# Side-chain requirements of a nanobody interface with CheX

The target is the chemotaxis protein CheX from Alphaproteobacteria.

Target sequence: MSELAAPAVVSLSPVLDLQAAEPLRAELMALRGRPLTLDASQVTRLGGLCLQVLMSARKMWAEDGHSLTVDQPSSGFSEQLAAFGEPELQFGA

Starting nanobody, numbered sequentially along its chain: EVQLVESGGGLVKPGGSLRLSCAASGFLIGFAEMAWFRQAPGKEREFVSKIDFDGSTKYADSVKGRFTISRDNAKNSLYLQMNSLRAEDTAVYYCARDGDIKFDDYDIWGQGTLVTVSS

A model of the two together, with the target as the first chain:
């Protein structure tokens, strides 16, 4: 029997600020163990701590052998992510 | 809508160089595992190179030392720098997103860009 679970989908909250970081982490951890798609279409603010939560989750999913993708990123999400620089530079330093 | 579009293919002489580009839309390339594949006339599609989220890379033996995969997260684009090209590198080149790493199951593919290496 295939062990592949159907991908979970999470709609990210519009405001991913400092106060959103722990709730986001908890929600993602509850879904660990299967492929995950994050819908970023409604995001208007992305804070650095929430970005760290997403990057840590990406690493955890990769260690599990599962994809984690960020789909439909809003222009606000993409612009704020770009302002933080390359993800591997942030973690590879 | 999730999409990948390759460009940069063309005709080049043996020993020459080309740089292929792959523009992604509808998802963030920096969170994805991305790869290049190629298909020569009459042959099966074959793996060329892969880059994962942390920048780690993998290459087919036939291209190691000649090809370099890279990405630019700000431009949401994937690249393949091809140096020291040989006739056997002639193929349609595709970029792809790995949808499930455990199974190497690529879920998004571009339309391809033709590279011809000929005298």
């Amino acid at each position: 029997m295939s062990e592949l679970a159907a991908p979970a989908v999470v709609s990210l909250s519009p405001v991913l600020d400092l106060q959103a970081a722990e709730p986001l982490r908890a929600e993602l951890m509850a879904l660990r163990g299967r492929p995950l798609t994050l819908d970023a279409s409604q995001v208007t603010r992305l804070g650095g701590l929430c970005l760290q939560v997403l990057m840590s989750a990406r690493k955890m999913w990769a260690e599990d052998g599962h994809s984690l993708t960020v789909d439909q990123p809003s222009s606000g999400f993409s612009e704020q992510l770009a302002a933080f620089g390359e993800p591997e530079l942030q973690f590879g330093a | 809508e999730v999409q990948l579009v390759e460009s940069g293919g063309g005709l080049v002489k043996p020993g020459g160089s080309l740089r292929l580009s792959c523009a992604a839309s509808g998802f963030l390339i920096g969170f994805a595992e991305m790869a290049w594949f190629r298909q020569a006339p009459g042959k099966e599609r074959e793996f060329v190179s892969k880059i994962d989220f942390d920048g780690s890379t993998k290459y087919a033996d036939s291209v190691k030392g000649r090809f370099t995969i890279s990405r630019d997260n700000a431009k949401n684009s994937l690249y393949l720098q091809m140096n020291s090209l040989r006739a056997e590198d002639t193929a349609v080149y595709y970029c792809a997103r790995d949808g499930d790493i455990k199974f190497d199951d690529y879920d998004i593919w571009g339309q391809g860009t033709l590279v011809t290496v000929s005298s």

All structures and binding effects described here are computed predictions, and none has been measured.

## CDR1, CDR2 and the base of CDR3

The first trial, D54G in CDR2, is predicted to be strongly deleterious. In the starting design, Asp54 only grazes CheX Glu88, yet with glycine the model finds no reliable binding pose. So slight a contact does not explain the loss, although glycine may loosen the loop.

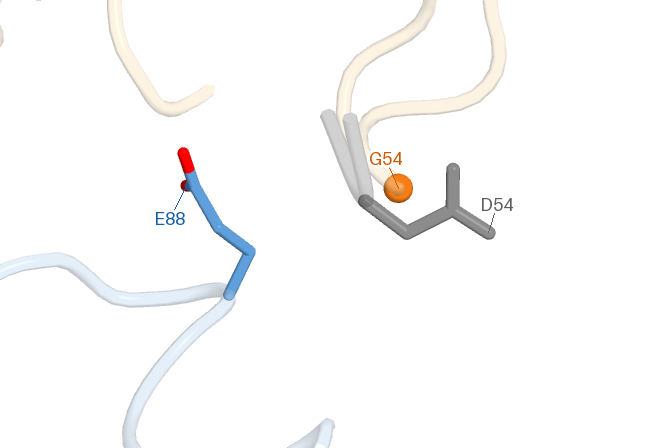
D54G overlaid on the earlier pose near CheX Glu88, with the old side chain in gray, the new one in orange and the target in blue. Here and below, any dashes link polar atoms that lie close in one sampled model; the description keeps to bonds found in a majority of the models.

With L28P in CDR1, the nanobody is far less likely to bind, by the model. Its Leu28 forms a main-chain hydrogen bond with CheX Val70 and rests against Val70, Pro73 and Phe77, whereas the variant cannot be placed with confidence. Proline lacks an amide hydrogen and has less reach, so it could compromise both backbone pairing and hydrophobic packing.

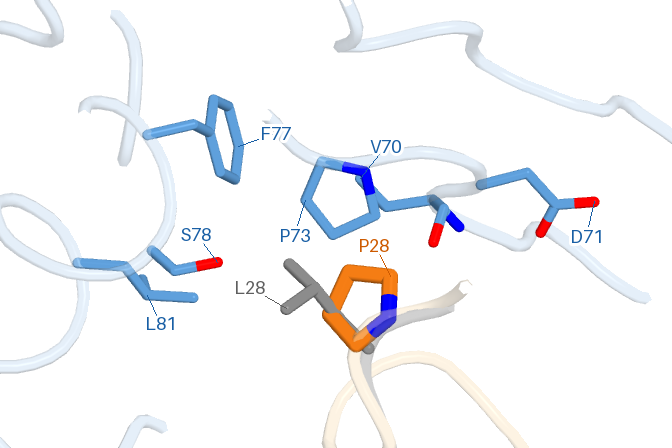
L28P overlaid on the earlier pose, with CheX Val70, Pro73, Phe77 and Leu81.

A32D, also in CDR1, underperforms the starting design by a wide margin in silico. The binder's Ala32 lies just within reach of CheX Arg58, and although aspartate might seem a natural partner for arginine, no credible complex emerges. The position may offer too little room or water for a carboxylate.

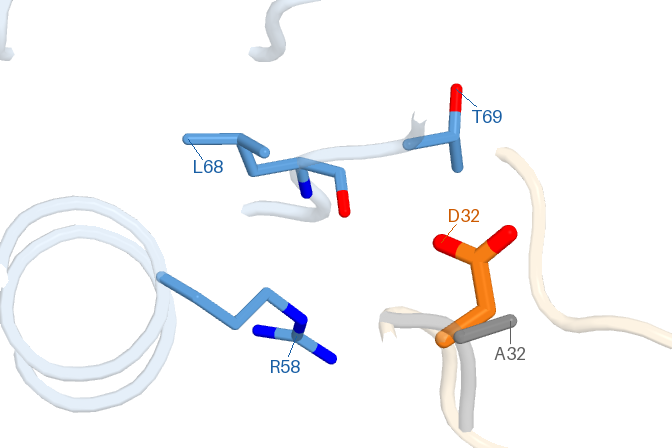
A32D superposed on the earlier pose beside CheX Arg58, Leu68 and Thr69.

The CDR3 change R97Q is predicted to be highly deleterious. Arg97 of the nanobody lies against CheX Thr69 and forms a salt bridge with Asp71; the glutamine variant has no dependable pose. A shorter, neutral side chain cannot reproduce the ion pair, which suggests that this charge helps anchor the binder on the target strand.

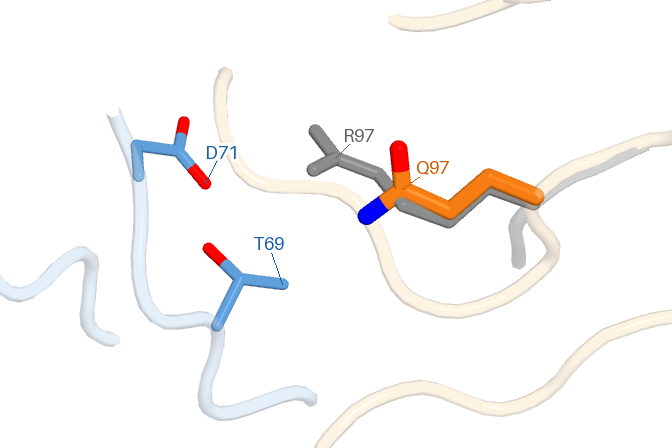
R97Q laid onto the earlier pose, with CheX Thr69 and Asp71.

F53E in CDR2 makes binding much less likely, by the model. The binder's Phe53 covers CheX Arg58, Lys59 and Ala62, and glutamate leaves the docking uncertain despite complementing the two basic residues. This helix face probably rewards a ring lying across its nonpolar atoms more than it rewards an opposite charge.

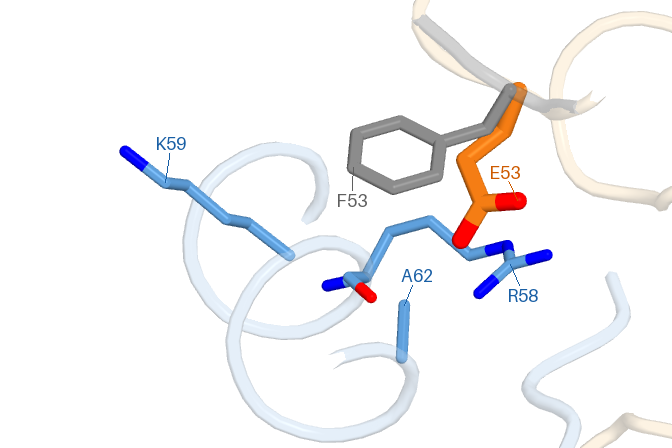
F53E overlaid on the earlier pose against CheX Arg58, Lys59 and Ala62.

Back in CDR1, L28N underperforms severely in silico. Asparagine retains a normal backbone amide, but brings a polar group to the patch that leucine covers, CheX Val70, Pro73 and Phe77, and no trustworthy pose results. Together with the proline variant, this points to a need for hydrophobic bulk.

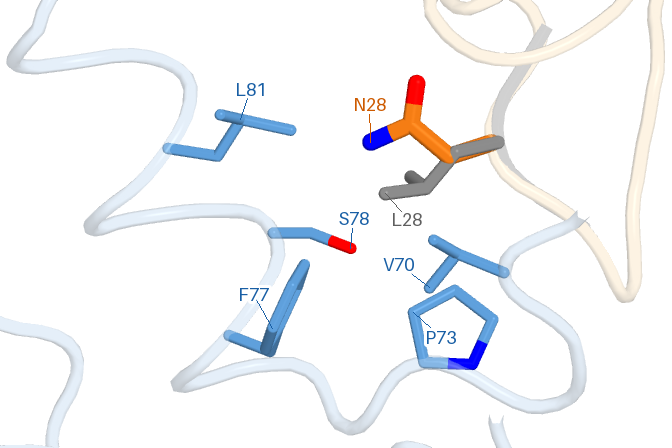
L28N superposed on the earlier pose among CheX Val70, Pro73, Phe77 and Leu81.

For D107I in CDR3, the predicted effect is strongly deleterious. The nanobody's Asp107 has no persistent contact with CheX, so the contacts cannot explain why the variant loses a well-defined pose. The aspartate may instead support the shape of its own loop. The starting design remains the current lead.

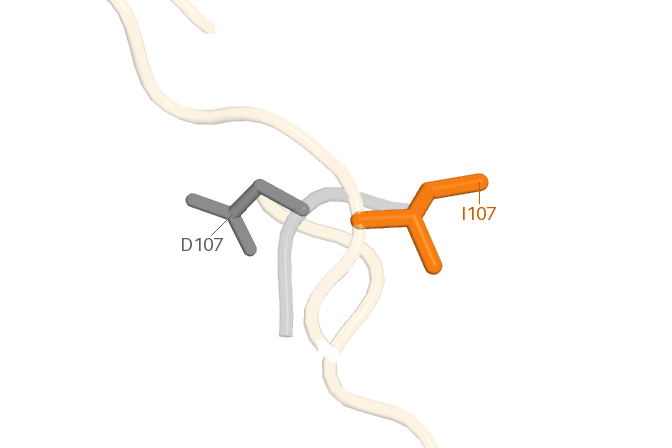
D107I laid onto the earlier pose, with no target residue close enough to draw.

## The interface edges at CheX Gln72 and His66

G26T in CDR1 outperforms the starting design in silico and becomes the current lead. Threonine keeps glycine's main-chain hydrogen bond with CheX Gln72. Elsewhere, binder Phe53 gains contact with CheX Phe91, and binder Lys102 settles against CheX Gly65. Since the threonine side chain adds no contact, the benefit plausibly comes from a less flexible backbone that seats the nanobody better.

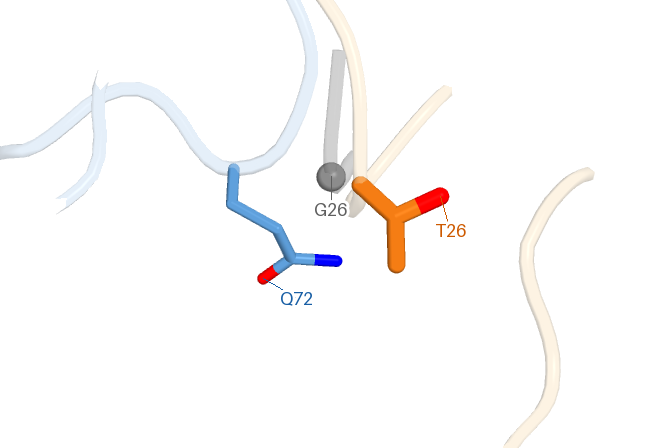
G26T beside CheX Gln72.

Adding D100T in CDR3 leaves the design far less likely to bind, by the model. In the current lead, Asp100 hydrogen-bonds to CheX His66; with threonine, the complex is no longer reliably placed. A neutral hydroxyl on a branched side chain may lack the reach or charge that this interaction needs.

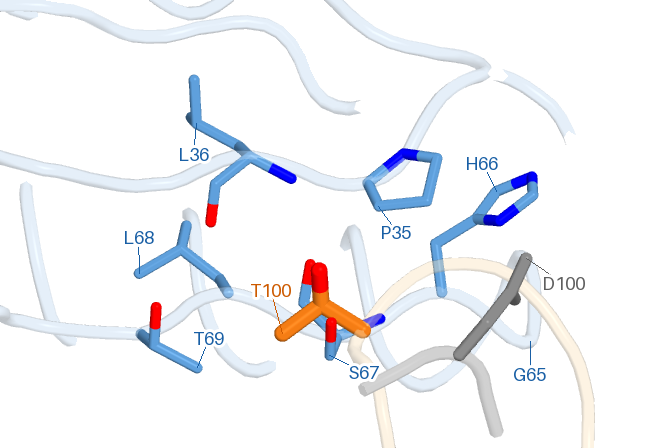
D100T overlaid on the earlier pose near CheX Pro35, His66 and Ser67.

At the neighbouring position, I101P is predicted to be beneficial, and it joins G26T in the current lead. Proline touches CheX His66 and Ser67 just as isoleucine does, while binder Phe31 gains contacts with CheX Leu68 and Phe91. The ring restricts backbone rotation and may hold CDR3 in a shape that lets CDR1 fit more closely.

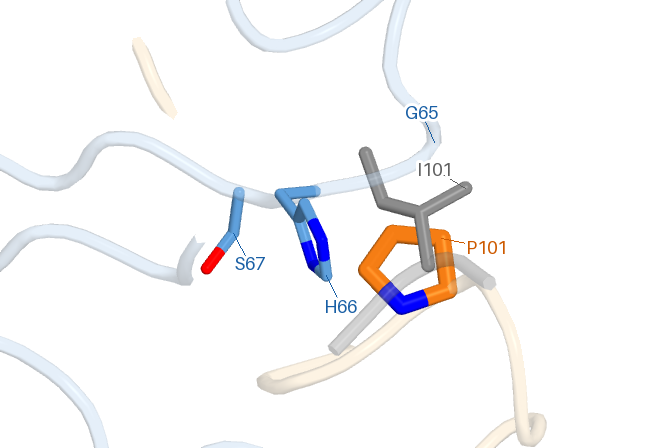
I101P with CheX Gly65, His66 and Ser67.

D105S, further along CDR3, is predicted to be neutral and is not carried forward. Neither aspartate nor serine engages CheX consistently, which fits a position whose charge matters little to the interface.

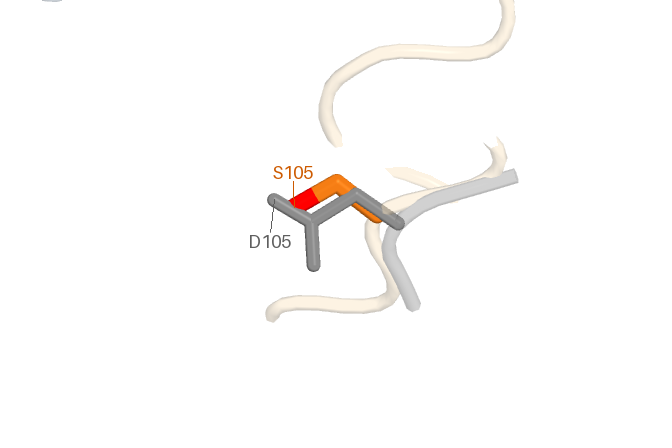
D105S, with no target residue near enough to be shown.

The CDR1 change F27V greatly underperforms the current lead in silico. The binder's Phe27 leans on CheX Asp71, and the valine variant yields no convincing pose. A short, branched side chain probably covers less of this strand, and may also give poorer support to the loop's adjacent backbone hydrogen bonds.

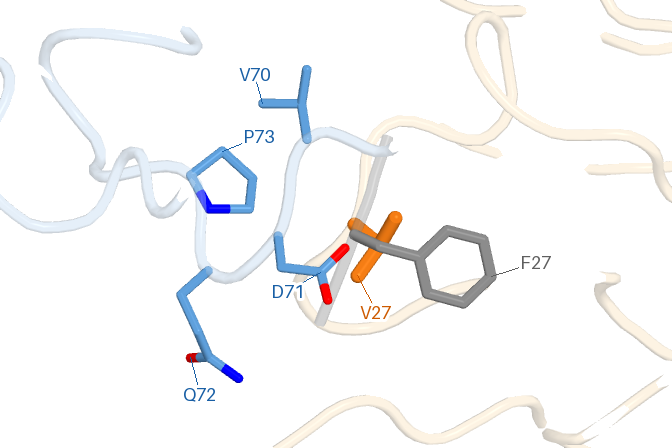
F27V superposed on the earlier pose along CheX Val70, Asp71, Gln72 and Pro73.

## CDR1 and the helix bearing CheX Arg58

With E33D in CDR1, the design is more likely to bind, by the model, and the change enters the current lead. Both acids form a salt bridge with CheX Arg58, so the contacts alone do not account for the gain. Aspartate is one methylene shorter and may hold the same ion pair with less freedom of movement.

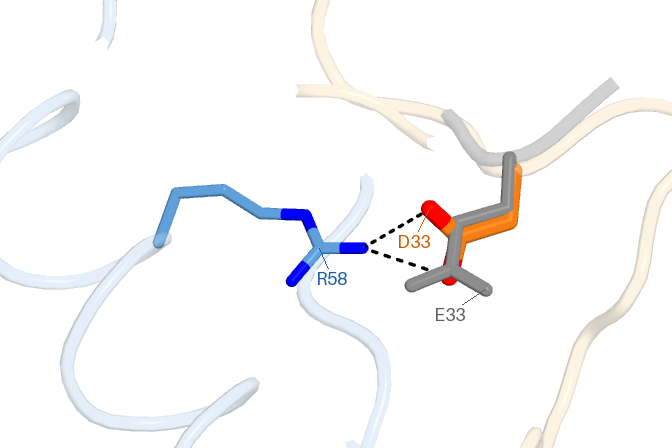
E33D facing CheX Arg58.

D33Y at the same position is predicted to be strongly deleterious. Tyrosine exchanges the salt bridge with CheX Arg58 for contact with CheX Ser67. The backbone hydrogen bond to Arg58 shifts from binder Phe31 to Gly30, and binder Phe103 reaches CheX Met1, but binder Phe31 and Phe53 both lose CheX Phe91. A bulky, neutral ring thus appears to disturb nearby packing as well as removing the charge that either acid supplies.

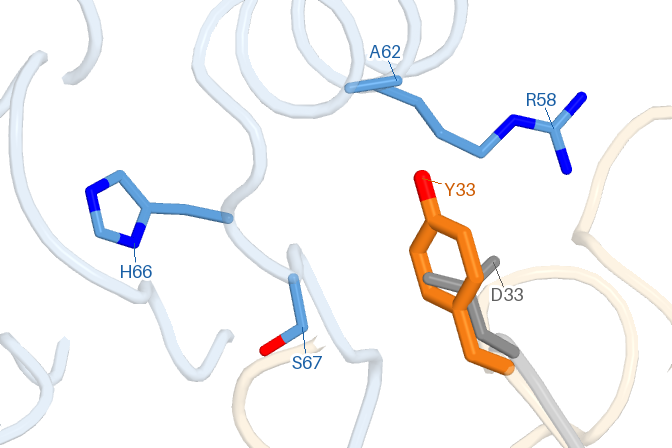
D33Y among CheX Arg58, Ala62, His66 and Ser67.

Nearby in CDR1, F31I underperforms heavily in silico. The binder's Phe31 nestles among CheX Leu54, Met55, Arg58, Leu68, Val70, Leu89 and Phe91. Isoleucine preserves the backbone hydrogen bond to Arg58 but packs against only Arg58 and Val70, and a salt bridge gained between framework Arg71 and CheX Glu88 does not compensate. Hydrophobicity alone seems insufficient in a pocket that suits the size and flat shape of a phenyl ring.

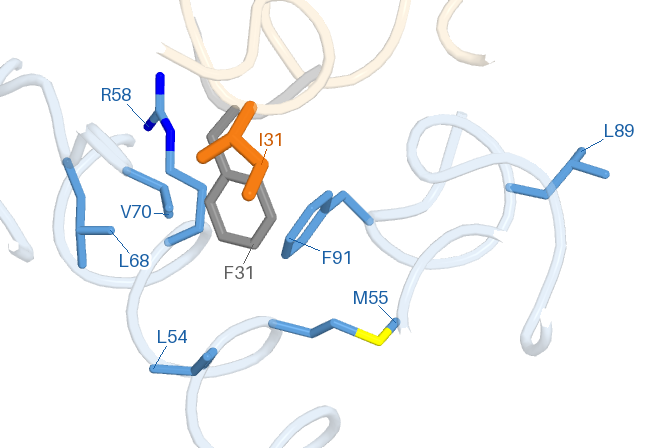
F31I surrounded by CheX Leu54, Met55, Arg58, Leu68, Val70, Leu89 and Phe91.

## Contacts along the CheX loops

T26N in CDR1 is neutral in the prediction, so the current lead keeps threonine. Asparagine maintains the main-chain hydrogen bond with CheX Gln72 and adds packing against it, while binder Val2 meets CheX Asp71. These additions bring no evident advantage, consistent with the idea that replacing glycine matters more here than which of the two side chains does so.

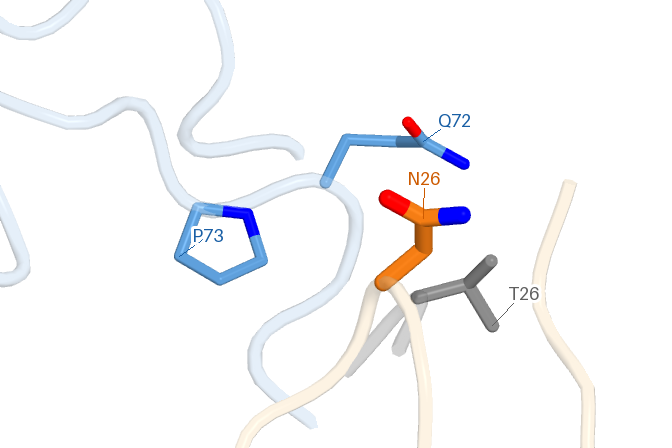
T26N next to CheX Gln72 and Pro73.

P101L in CDR3 makes the design less likely to bind, by the model, and proline is retained. Where proline contacts CheX His66 and Ser67, leucine lies against Ala62, Gly65 and His66. Binder Asp100 loses its contact with CheX Pro35 and its hydrogen bond to His66, and binder Lys102 also parts from His66. Proline's advantage over both leucine and isoleucine suggests that loop shape counts for more here than hydrophobic bulk.

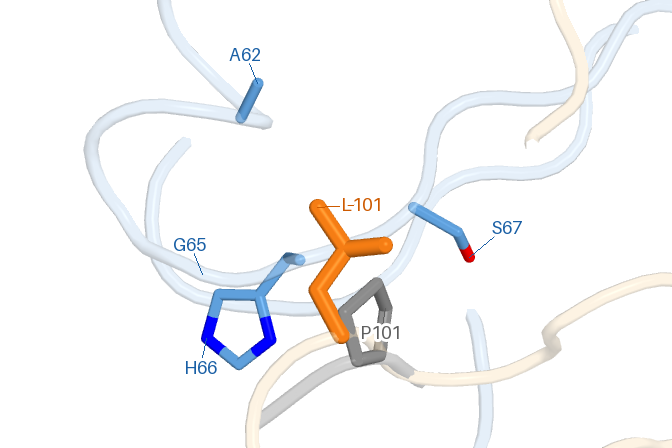
P101L with CheX Ala62, Gly65, His66 and Ser67.

## The interface as a whole

The best design overall carries G26T, E33D and I101P. It far outperforms the starting nanobody in silico, and its interface is predicted with confidence.

Final sequence: EVQLVESGGGLVKPGGSLRLSCAASTFLIGFADMAWFRQAPGKEREFVSKIDFDGSTKYADSVKGRFTISRDNAKNSLYLQMNSLRAEDTAVYYCARDGDPKFDDYDIWGQGTLVTVSS

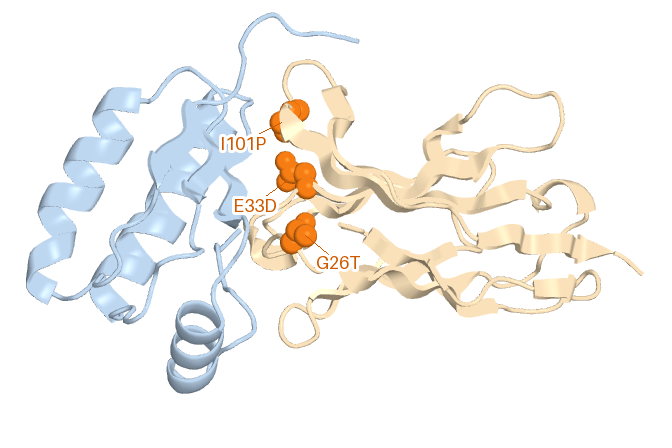
The final complex, with CheX in pale blue, the nanobody in pale orange and the side chains from G26T, E33D and I101P as orange spheres.

The predictions favor a binder with a hydrophobic centre: Phe31 filling the pocket around CheX Leu54, Val70 and Phe91, Leu28 reaching CheX Phe77 and Leu81, and the rings of Phe53 and Phe27 covering the adjacent helix and strand. Around this centre they favor specific polar partners, namely a short acid at binder position 33 for CheX Arg58, arginine at 97 for CheX Asp71, and aspartate at 100 for CheX His66.

Main-chain hydrogen bonds join binder positions 26, 28 and 102 to CheX Gln72, Val70 and Gly65, respectively. The loops that carry them seem to benefit from restraint, with threonine or asparagine at 26 and proline at 101.

On the binder, the predictions argue against smaller aliphatic residues at 27 and 31, proline or asparagine at 28, acids at 32 and 53, and removal of the charge at 33, 97 or 100. They also favor keeping Asp54 and Asp107, although Asp105 tolerates serine: a residue with little or no target contact is not necessarily free to change.